Client: The target is a GDSL esterase/lipase from Rhynchospora pubera, possibly one domain of it: MERSVKFSLVELIDQGAKTVVVAGNIPIGCQPKYLIINGKSKGHSSYDPSTGCIEKYNRLSRHHNSLLLEAIKKLRIKYRDAKIIYADIYKPIIDFIRFPQRYGFTSKPLVVCCGTSHEFNWPGREYNWDLLRQCGTPNVTACQNPSTYVNWDGMCFTEATNRYVANSWLKGPYADPPILDASRHSLYGVAARYFLIELT

The starting nanobody, numbered sequentially along its chain, is: QVQLQESGGGLVQAGGSLRLSCAASGSIGRIIVSGWYRQAPGKEREFVAAILSNGRTIYADSVKGRFTISRDNAKNTVYLQMNSLKPEDTAVYYCAVLVRTRRDTTYWGQGTQVTVSS

Structure prediction before any mutation:
Amino acid sequence: MERSVKFSLVELIDQGAKTVVVAGNIPIGCQPKYLIINGKSKGHSSYDPSTGCIEKYNRLSRHHNSLLLEAIKKLRIKYRDAKIIYADIYKPIIDFIRFPQRYGFTSKPLVVCCGTSHEFNWPGREYNWDLLRQCGTPNVTACQNPSTYVNWDGMCFTEATNRYVANSWLKGPYADPPILDASRHSLYGVAARYFLIELT
Amino acid sequence: QVQLQESGGGLVQAGGSLRLSCAASGSIGRIIVSGWYRQAPGKEREFVAAILSNGRTIYADSVKGRFTISRDNAKNTVYLQMNSLKPEDTAVYYCAVLVRTRRDTTYWGQGTQVTVSS
Repeated sequence: MERSVKFSLVELIDQGAKTVVVAGNIPIGCQPKYLIINGKSKGHSSYDPSTGCIEKYNRLSRHHNSLLLEAIKKLRIKYRDAKIIYADIYKPIIDFIRFPQRYGFTSKPLVVCCGTSHEFNWPGREYNWDLLRQCGTPNVTACQNPSTYVNWDGMCFTEATNRYVANSWLKGPYADPPILDASRHSLYGVAARYFLIELT
Repeated sequence: QVQLQESGGGLVQAGGSLRLSCAASGSIGRIIVSGWYRQAPGKEREFVAAILSNGRTIYADSVKGRFTISRDNAKNTVYLQMNSLKPEDTAVYYCAVLVRTRRDTTYWGQGTQVTVSS
């Protein structure tokens, strides 16, 4: 059974959900996994110079998010008594990478906290991550201050990054409308429960 | 689950050759990266070679020009051809594969011993 079929947005609304939060896609061209697997020499025109991310993969993410937004606009017309919230994860992640000092991140935001690049001539060395070795295995160690890193490892964000994204959805500007408009329940608890349900 | 079985290790004289194989079985899905690591006694496990799904190969400097990684997708098998072997190549060689899942997962083989005598 597909998870998306089980918790489709239409089915949730038909079953009585009044507020649904729909998250967009991350900038996948900024993911250390993609940077290592699909990366090319620094300075190549396929990179965004302001982020160091692979532009063609970020274009794919933006296209997905554009199609999702168009679908949400149509559903808002059809289900006028439901609150359908678009939660943008793309823009805040780009902002953290473009302006890391604003958020207390290091000047190299694509470097991961838990990694091991210094031991090998491995193409992930500039990101501090080995594609095949996971955090917690020998010589793959966490940084001292995870709250100053955007990425935990090659696949996951840090708790700090997730917290900044969640706050941007609760209060704005990266949710349309902001989740805190749902004033009938504890704002934190309501957002957490609905977010998990709506994604599936 | 993915199971990896290494074979082809053994004892060889310096200057000789060995070919290691790593056959993947089980719920294999899409393999993104296949690679070889090695570990000598008292040392940490170190990278040897990898082959990416797009065919790109990567080698540690210490083996470049002597070792060749290749794969047979029909057999879900990755190979390491080791030529011009040196005593410092003596180690347990481990196969690893990164499989595309919801959380990409690395699987490891049990290792095969390679011993290069002088």

Consultant: All structures and binding outcomes here are computed predictions, with none measured in an assay.

Client: What happens with p.Gly35Arg in CDR1 and p.Thr106Val in CDR3?

Consultant: The variant ranks lower than the start. Gly35 lay just beside target Leu132, while Thr106 packed against that leucine and hydrogen-bonded to its backbone. The variant has no reliable docked structure. Arginine may crowd the site, but the swaps cannot be judged separately.

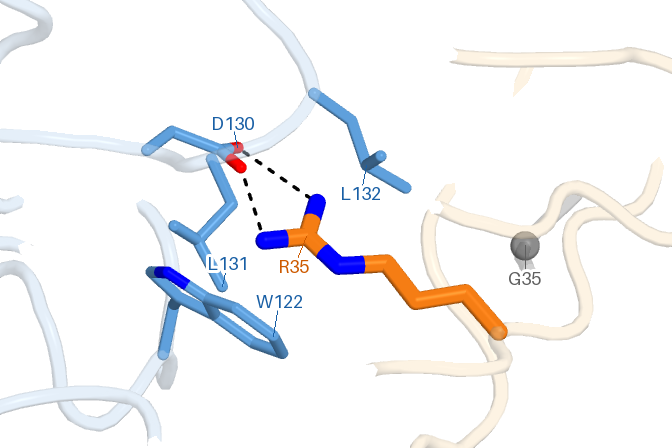
p.Gly35Arg near target Trp122, Asp130, Leu131 and Leu132, with the old side chain gray, the new one orange and the target blue. The close-ups each come from a single predicted structure, whose polar contacts are dashed; some don't hold up in repeat predictions, and the text doesn't count them.

Client: And p.Ile58Asn in CDR2 with p.Arg102Tyr in CDR3?

Consultant: Predicted affinity increases, making this the running best. The contacts do not explain why: Ile58 rested against target Pro123, Asn58 only grazes target Trp122, and neither residue at 102 makes a lasting contact.

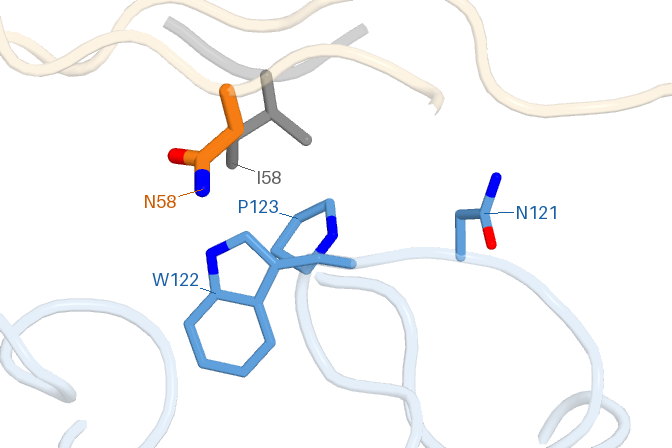
p.Ile58Asn near target Asn121, Trp122 and Pro123.

Client: How about adding p.Leu52Phe in CDR2 and p.Thr106Ser?

Consultant: The calculation favors the pair, and both carry forward. Leu52 lay against target Ile37; the broader phenylalanine also reaches Pro123 and Leu131, plausibly covering that hydrophobic patch better. Ser106 stays against target Leu132 without threonine's hydrogen bond, and the binder's framework Trp108 now packs there too. Neither swap earns the credit alone.

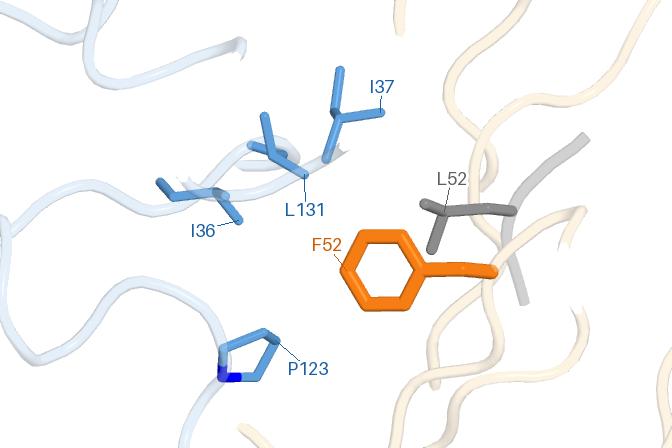
p.Leu52Phe near target Ile36, Ile37, Pro123 and Leu131.

Client: What about p.Asn54Asp and p.Asn58Tyr in CDR2, with p.Arg100Lys in CDR3?

Consultant: This ranks higher and becomes the running best. Asn58 had settled against target Pro123; Tyr58 packs against both Trp122 and Pro123 and hydrogen-bonds to the backbone of Ser41. Asp54 only brushes target Lys42, and Lys100, like arginine, leaves a positive charge near target Lys33. Tyrosine is a plausible contributor, though this variant does not isolate it.

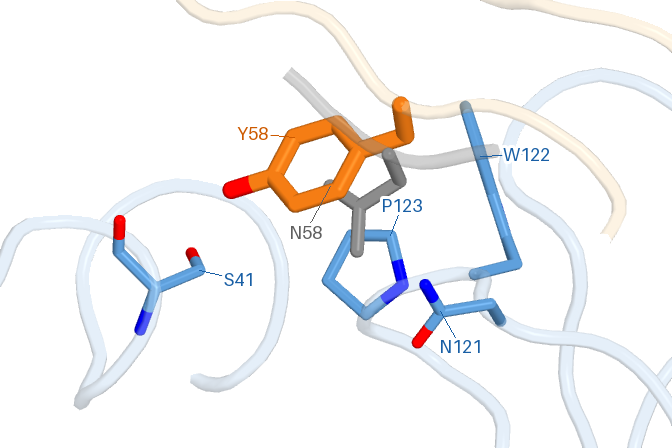
p.Asn58Tyr near target Ser41, Asn121, Trp122 and Pro123.

Client: What does p.Ala96Met do, at the base of CDR3?

Consultant: Predicted affinity decreases sharply, so alanine stays. Its methyl group sits against target Leu132, whereas methionine yields no dependable model of the complex. The likely inference is that there is little spare room here.

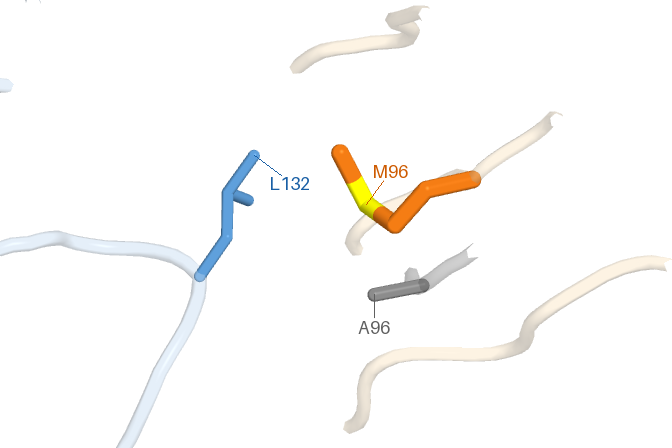
p.Ala96Met near target Leu132.

Client: And p.Ser106Ile?

Consultant: It ranks about level with the running best, which keeps serine. By now Ser106 hydrogen-bonds to target Gln134 and the backbone of Leu132. Isoleucine loses those bonds but still packs against both residues, so nonpolar contact may compensate.

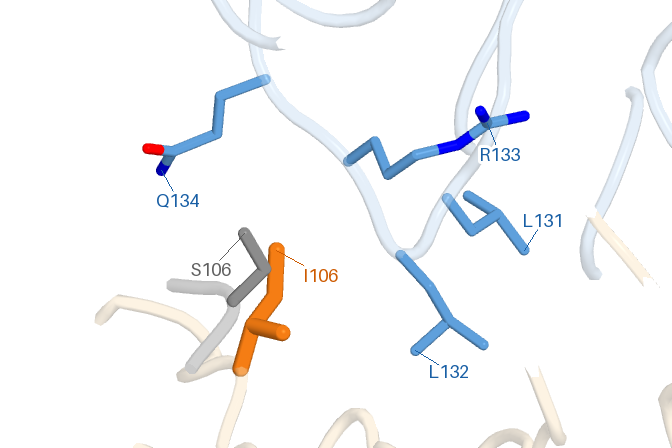
p.Ser106Ile near target Leu131, Leu132, Arg133 and Gln134.

Client: Suppose we combine p.Tyr58Ser, p.Ala96Val and p.Ser106His?

Consultant: The calculation strongly disfavors that variant. Ser58 keeps target Pro123 and bonds to the Asn121 backbone, but loses Trp122 and Ser41. Val96 still meets target Leu132, while His106 gives up Gln134 and shifts its backbone bond from Leu132 to Leu131. The binder's Trp108 also loses Leu132. Crowding around that leucine is possible, but any of the swaps could be responsible.

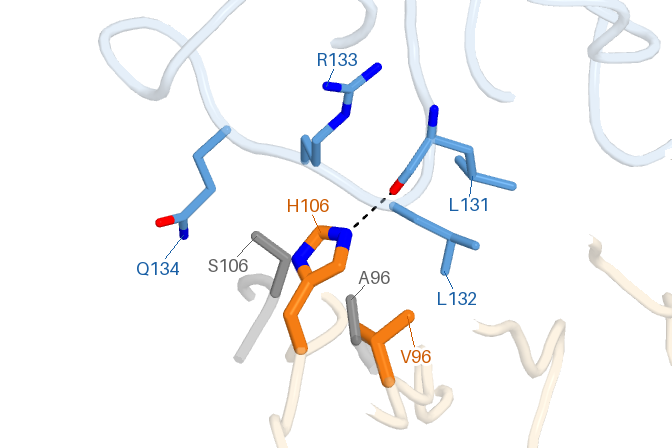
p.Ser106His and p.Ala96Val near target Leu131, Leu132, Arg133 and Gln134.

Client: How do p.Ala50Pro, p.Arg56Asp and p.Tyr58Lys fare, all in CDR2?

Consultant: Together they rank lower. Pro50 meets target Trp122 as alanine did. Arg56 hydrogen-bonded to target Ile37 and Ser41 and lay along Lys42, despite their like charges; Asp56 trades all that for a salt bridge with Lys40. Lys58 retains only target Pro123. The new charge pair apparently cannot offset the combined losses.

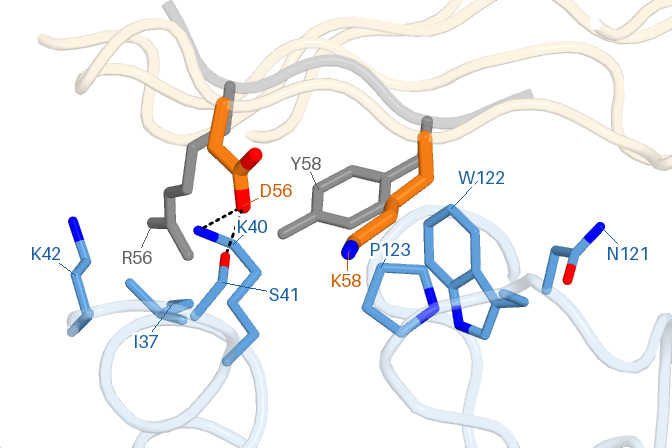
p.Arg56Asp and p.Tyr58Lys near target Ile37, Lys40, Ser41, Lys42, Asn121, Trp122 and Pro123.

Client: What about p.Thr101Gly in CDR3?

Consultant: Predicted affinity increases, and the running best takes on glycine. Neither residue touches the target consistently, but the binder's Asp104 gains a backbone hydrogen bond to target Gln134. Glycine allows backbone angles that threonine resists, which may help the loop settle.

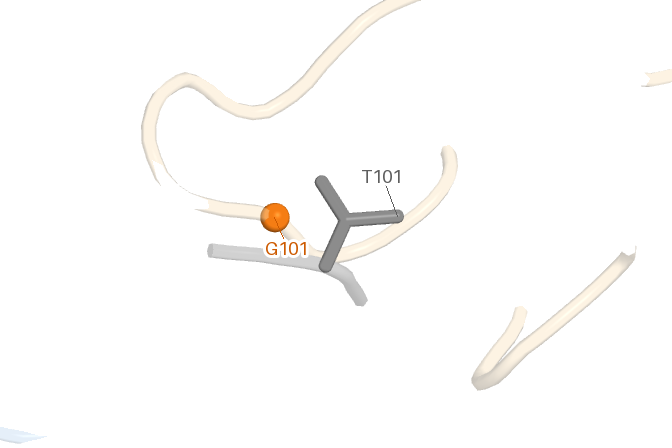
p.Thr101Gly, with no target residue close enough to be drawn.

Client: And p.Ile32Ala in CDR1?

Consultant: It is disfavored by the calculation. Ile32 only skims target Ile37, and alanine makes no stable contact. Elsewhere, framework Tyr37 loses a hydrogen bond to target Trp122, and framework Phe47 leaves target Glu119. Isoleucine may therefore help hold the binding face in shape.

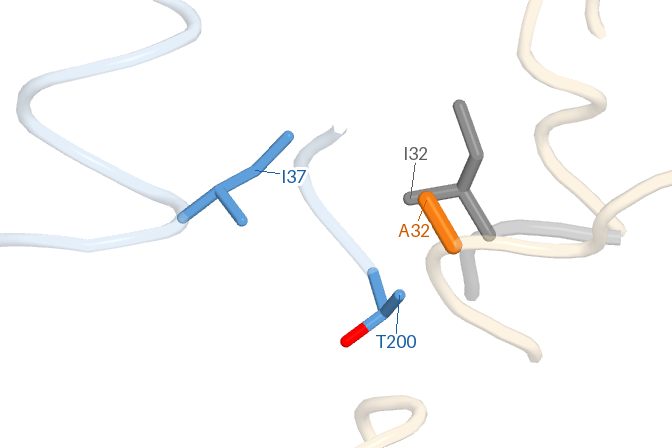
p.Ile32Ala near target Ile37 and Thr200.

Client: Does p.Tyr59Phe in CDR2 change anything?

Consultant: Predicted affinity is essentially unchanged, and tyrosine stays. Tyr59 has only glancing contact with target Asn121, while Phe59 bonds to it through the backbone. The hydroxyl seems dispensable.

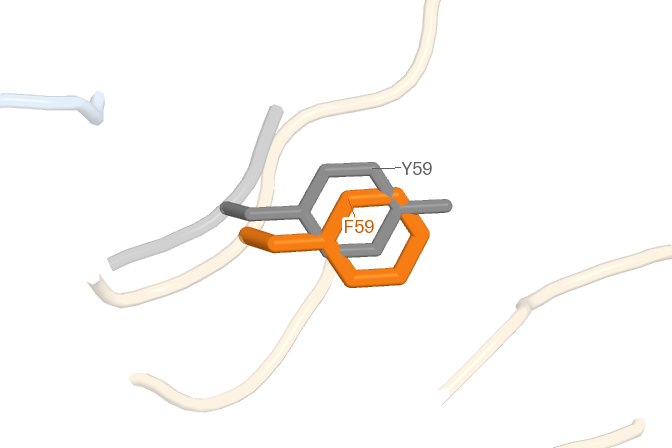
p.Tyr59Phe, with no target residue close enough to be drawn.

Client: What comes of p.Tyr58Ala?

Consultant: This variant ranks lower. Alanine still touches target Trp122 but loses Pro123 and the Ser41 bond, and the binder's Tyr37 again loses its bond to Trp122. A methyl group appears too short to span what tyrosine does.

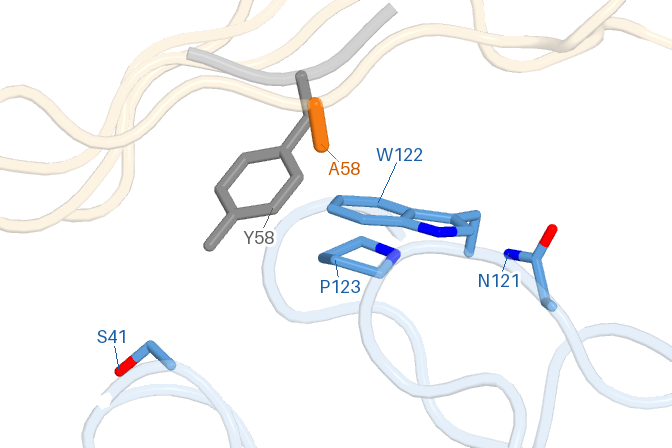
p.Tyr58Ala near target Ser41, Asn121, Trp122 and Pro123.

Client: And p.Arg56His, p.Tyr102Thr and p.Ser106Thr together?

Consultant: Predicted affinity decreases steeply. His56 keeps contact with target Ser41 and Lys42 but loses the Ile37 backbone bond. Position 102 still has no lasting partner. Thr106 holds target Leu132 but lets go of Gln134, and the binder's Trp108 comes away from Leu132. Both CDR2 and CDR3 lose contacts, so the blame cannot be assigned.

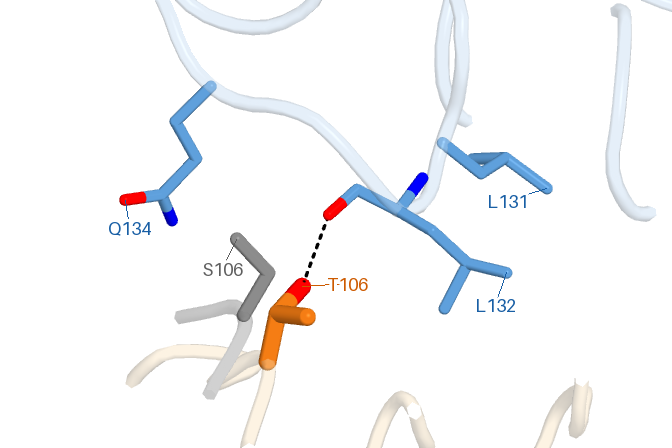
p.Ser106Thr near target Leu131, Leu132 and Gln134.

Client: How about p.Tyr58Ser with p.Thr105Phe in CDR3?

Consultant: The calculation disfavors the pair. Of tyrosine's target partners, Ser58 keeps only Trp122. Thr105 grazed target Gln134, while the phenylalanine finds no regular partner. Framework Tyr37 and Asp61 also lose their hydrogen bonds to target Trp122 and Asn121, respectively.

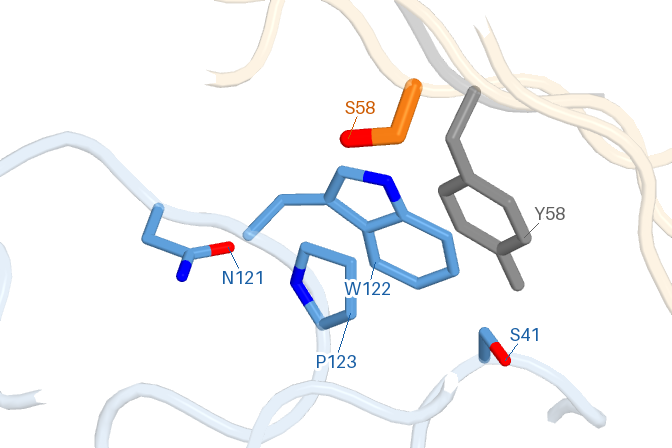
p.Tyr58Ser, in the variant with p.Thr105Phe, near target Ser41, Asn121, Trp122 and Pro123.

Client: And p.Tyr58Ser alone?

Consultant: It ranks lower too, so this swap is costly by itself. Serine here touches only target Pro123, and the binder's Tyr37 and Phe52 lose their contacts with Trp122. New contacts elsewhere do not make up the difference. A hydroxyl without the ring's reach and surface seems insufficient.

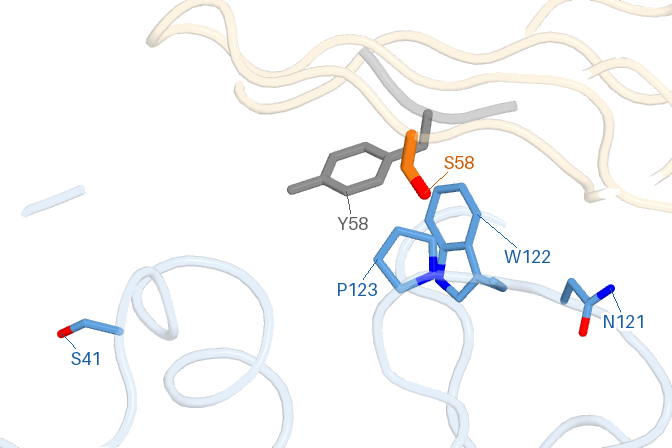
p.Tyr58Ser near target Ser41, Asn121, Trp122 and Pro123.

Client: What does p.Tyr58Gly give?

Consultant: A large decrease in predicted affinity. Glycine retains none of tyrosine's contacts with target Ser41, Trp122 and Pro123, and the binder's Tyr37 loses its Trp122 bond. Having no side chain, perhaps along with a looser backbone, appears to cost more than alanine or serine does.

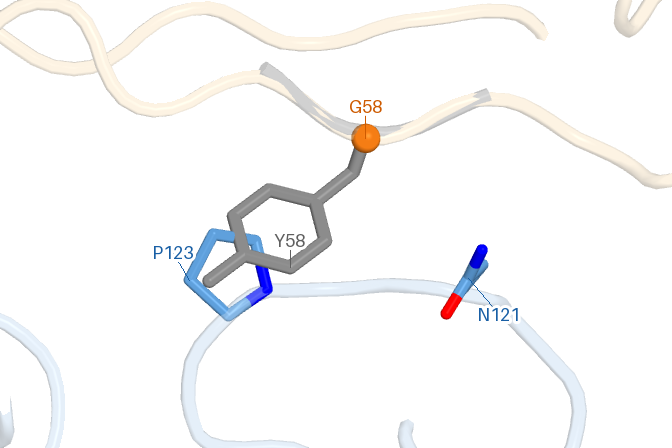
p.Tyr58Gly near target Asn121 and Pro123, with the old binder overlaid on the new pose.

Client: Which design is best overall?

Consultant: The variant that introduced Gly101, which ranks far higher than the start and has a confidently modelled interface. It carries p.Leu52Phe, p.Asn54Asp, p.Ile58Tyr, p.Arg100Lys, p.Thr101Gly, p.Arg102Tyr and p.Thr106Ser.

Its sequence is: QVQLQESGGGLVQAGGSLRLSCAASGSIGRIIVSGWYRQAPGKEREFVAAIFSDGRTYYADSVKGRFTISRDNAKNTVYLQMNSLKPEDTAVYYCAVLVKGYRDTSYWGQGTQVTVSS

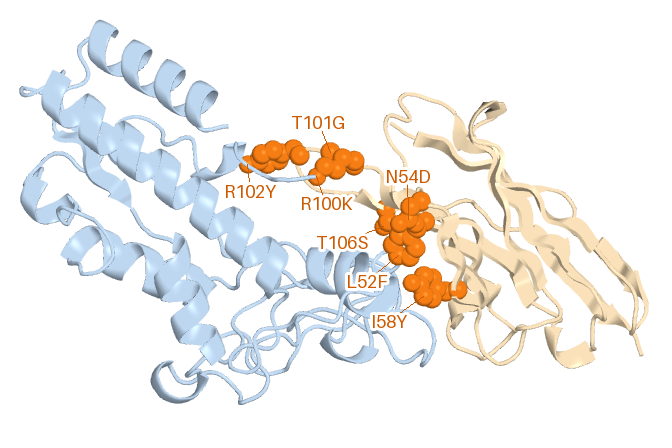
The whole final complex, with the target pale blue, the binder pale orange and side chains that differ from the start as orange spheres.

Client: So what does this target want from a binder?

Consultant: The predictions favor aromatic cover for the target's hydrophobic patch at Ile37, Trp122, Pro123 and Leu131. The binder's Phe52 and Tyr58 supply it, helped by framework Tyr37 and Phe47. Tyr58 has the clearest support, since alanine, serine and glycine each rank lower.

Around target Leu132, they favor a small Ala96 among the binder's Val33, Tyr37 and Trp108. Position 106 takes serine, which hydrogen-bonds to target Leu132 and Gln134, or isoleucine about equally well. Away from direct contact, glycine is favored over threonine at 101, and isoleucine over alanine at 32.

At the edges, the binder's Asp54 and Asp104 form salt bridges with target Lys42 and Lys33, and Arg56 hydrogen-bonds to target Ile37 and Ser41, though none of these is tested alone. The predictions advise against bulk at 96, against shrinking Tyr58 and, more tentatively, against replacing Arg56 merely to remove a like charge.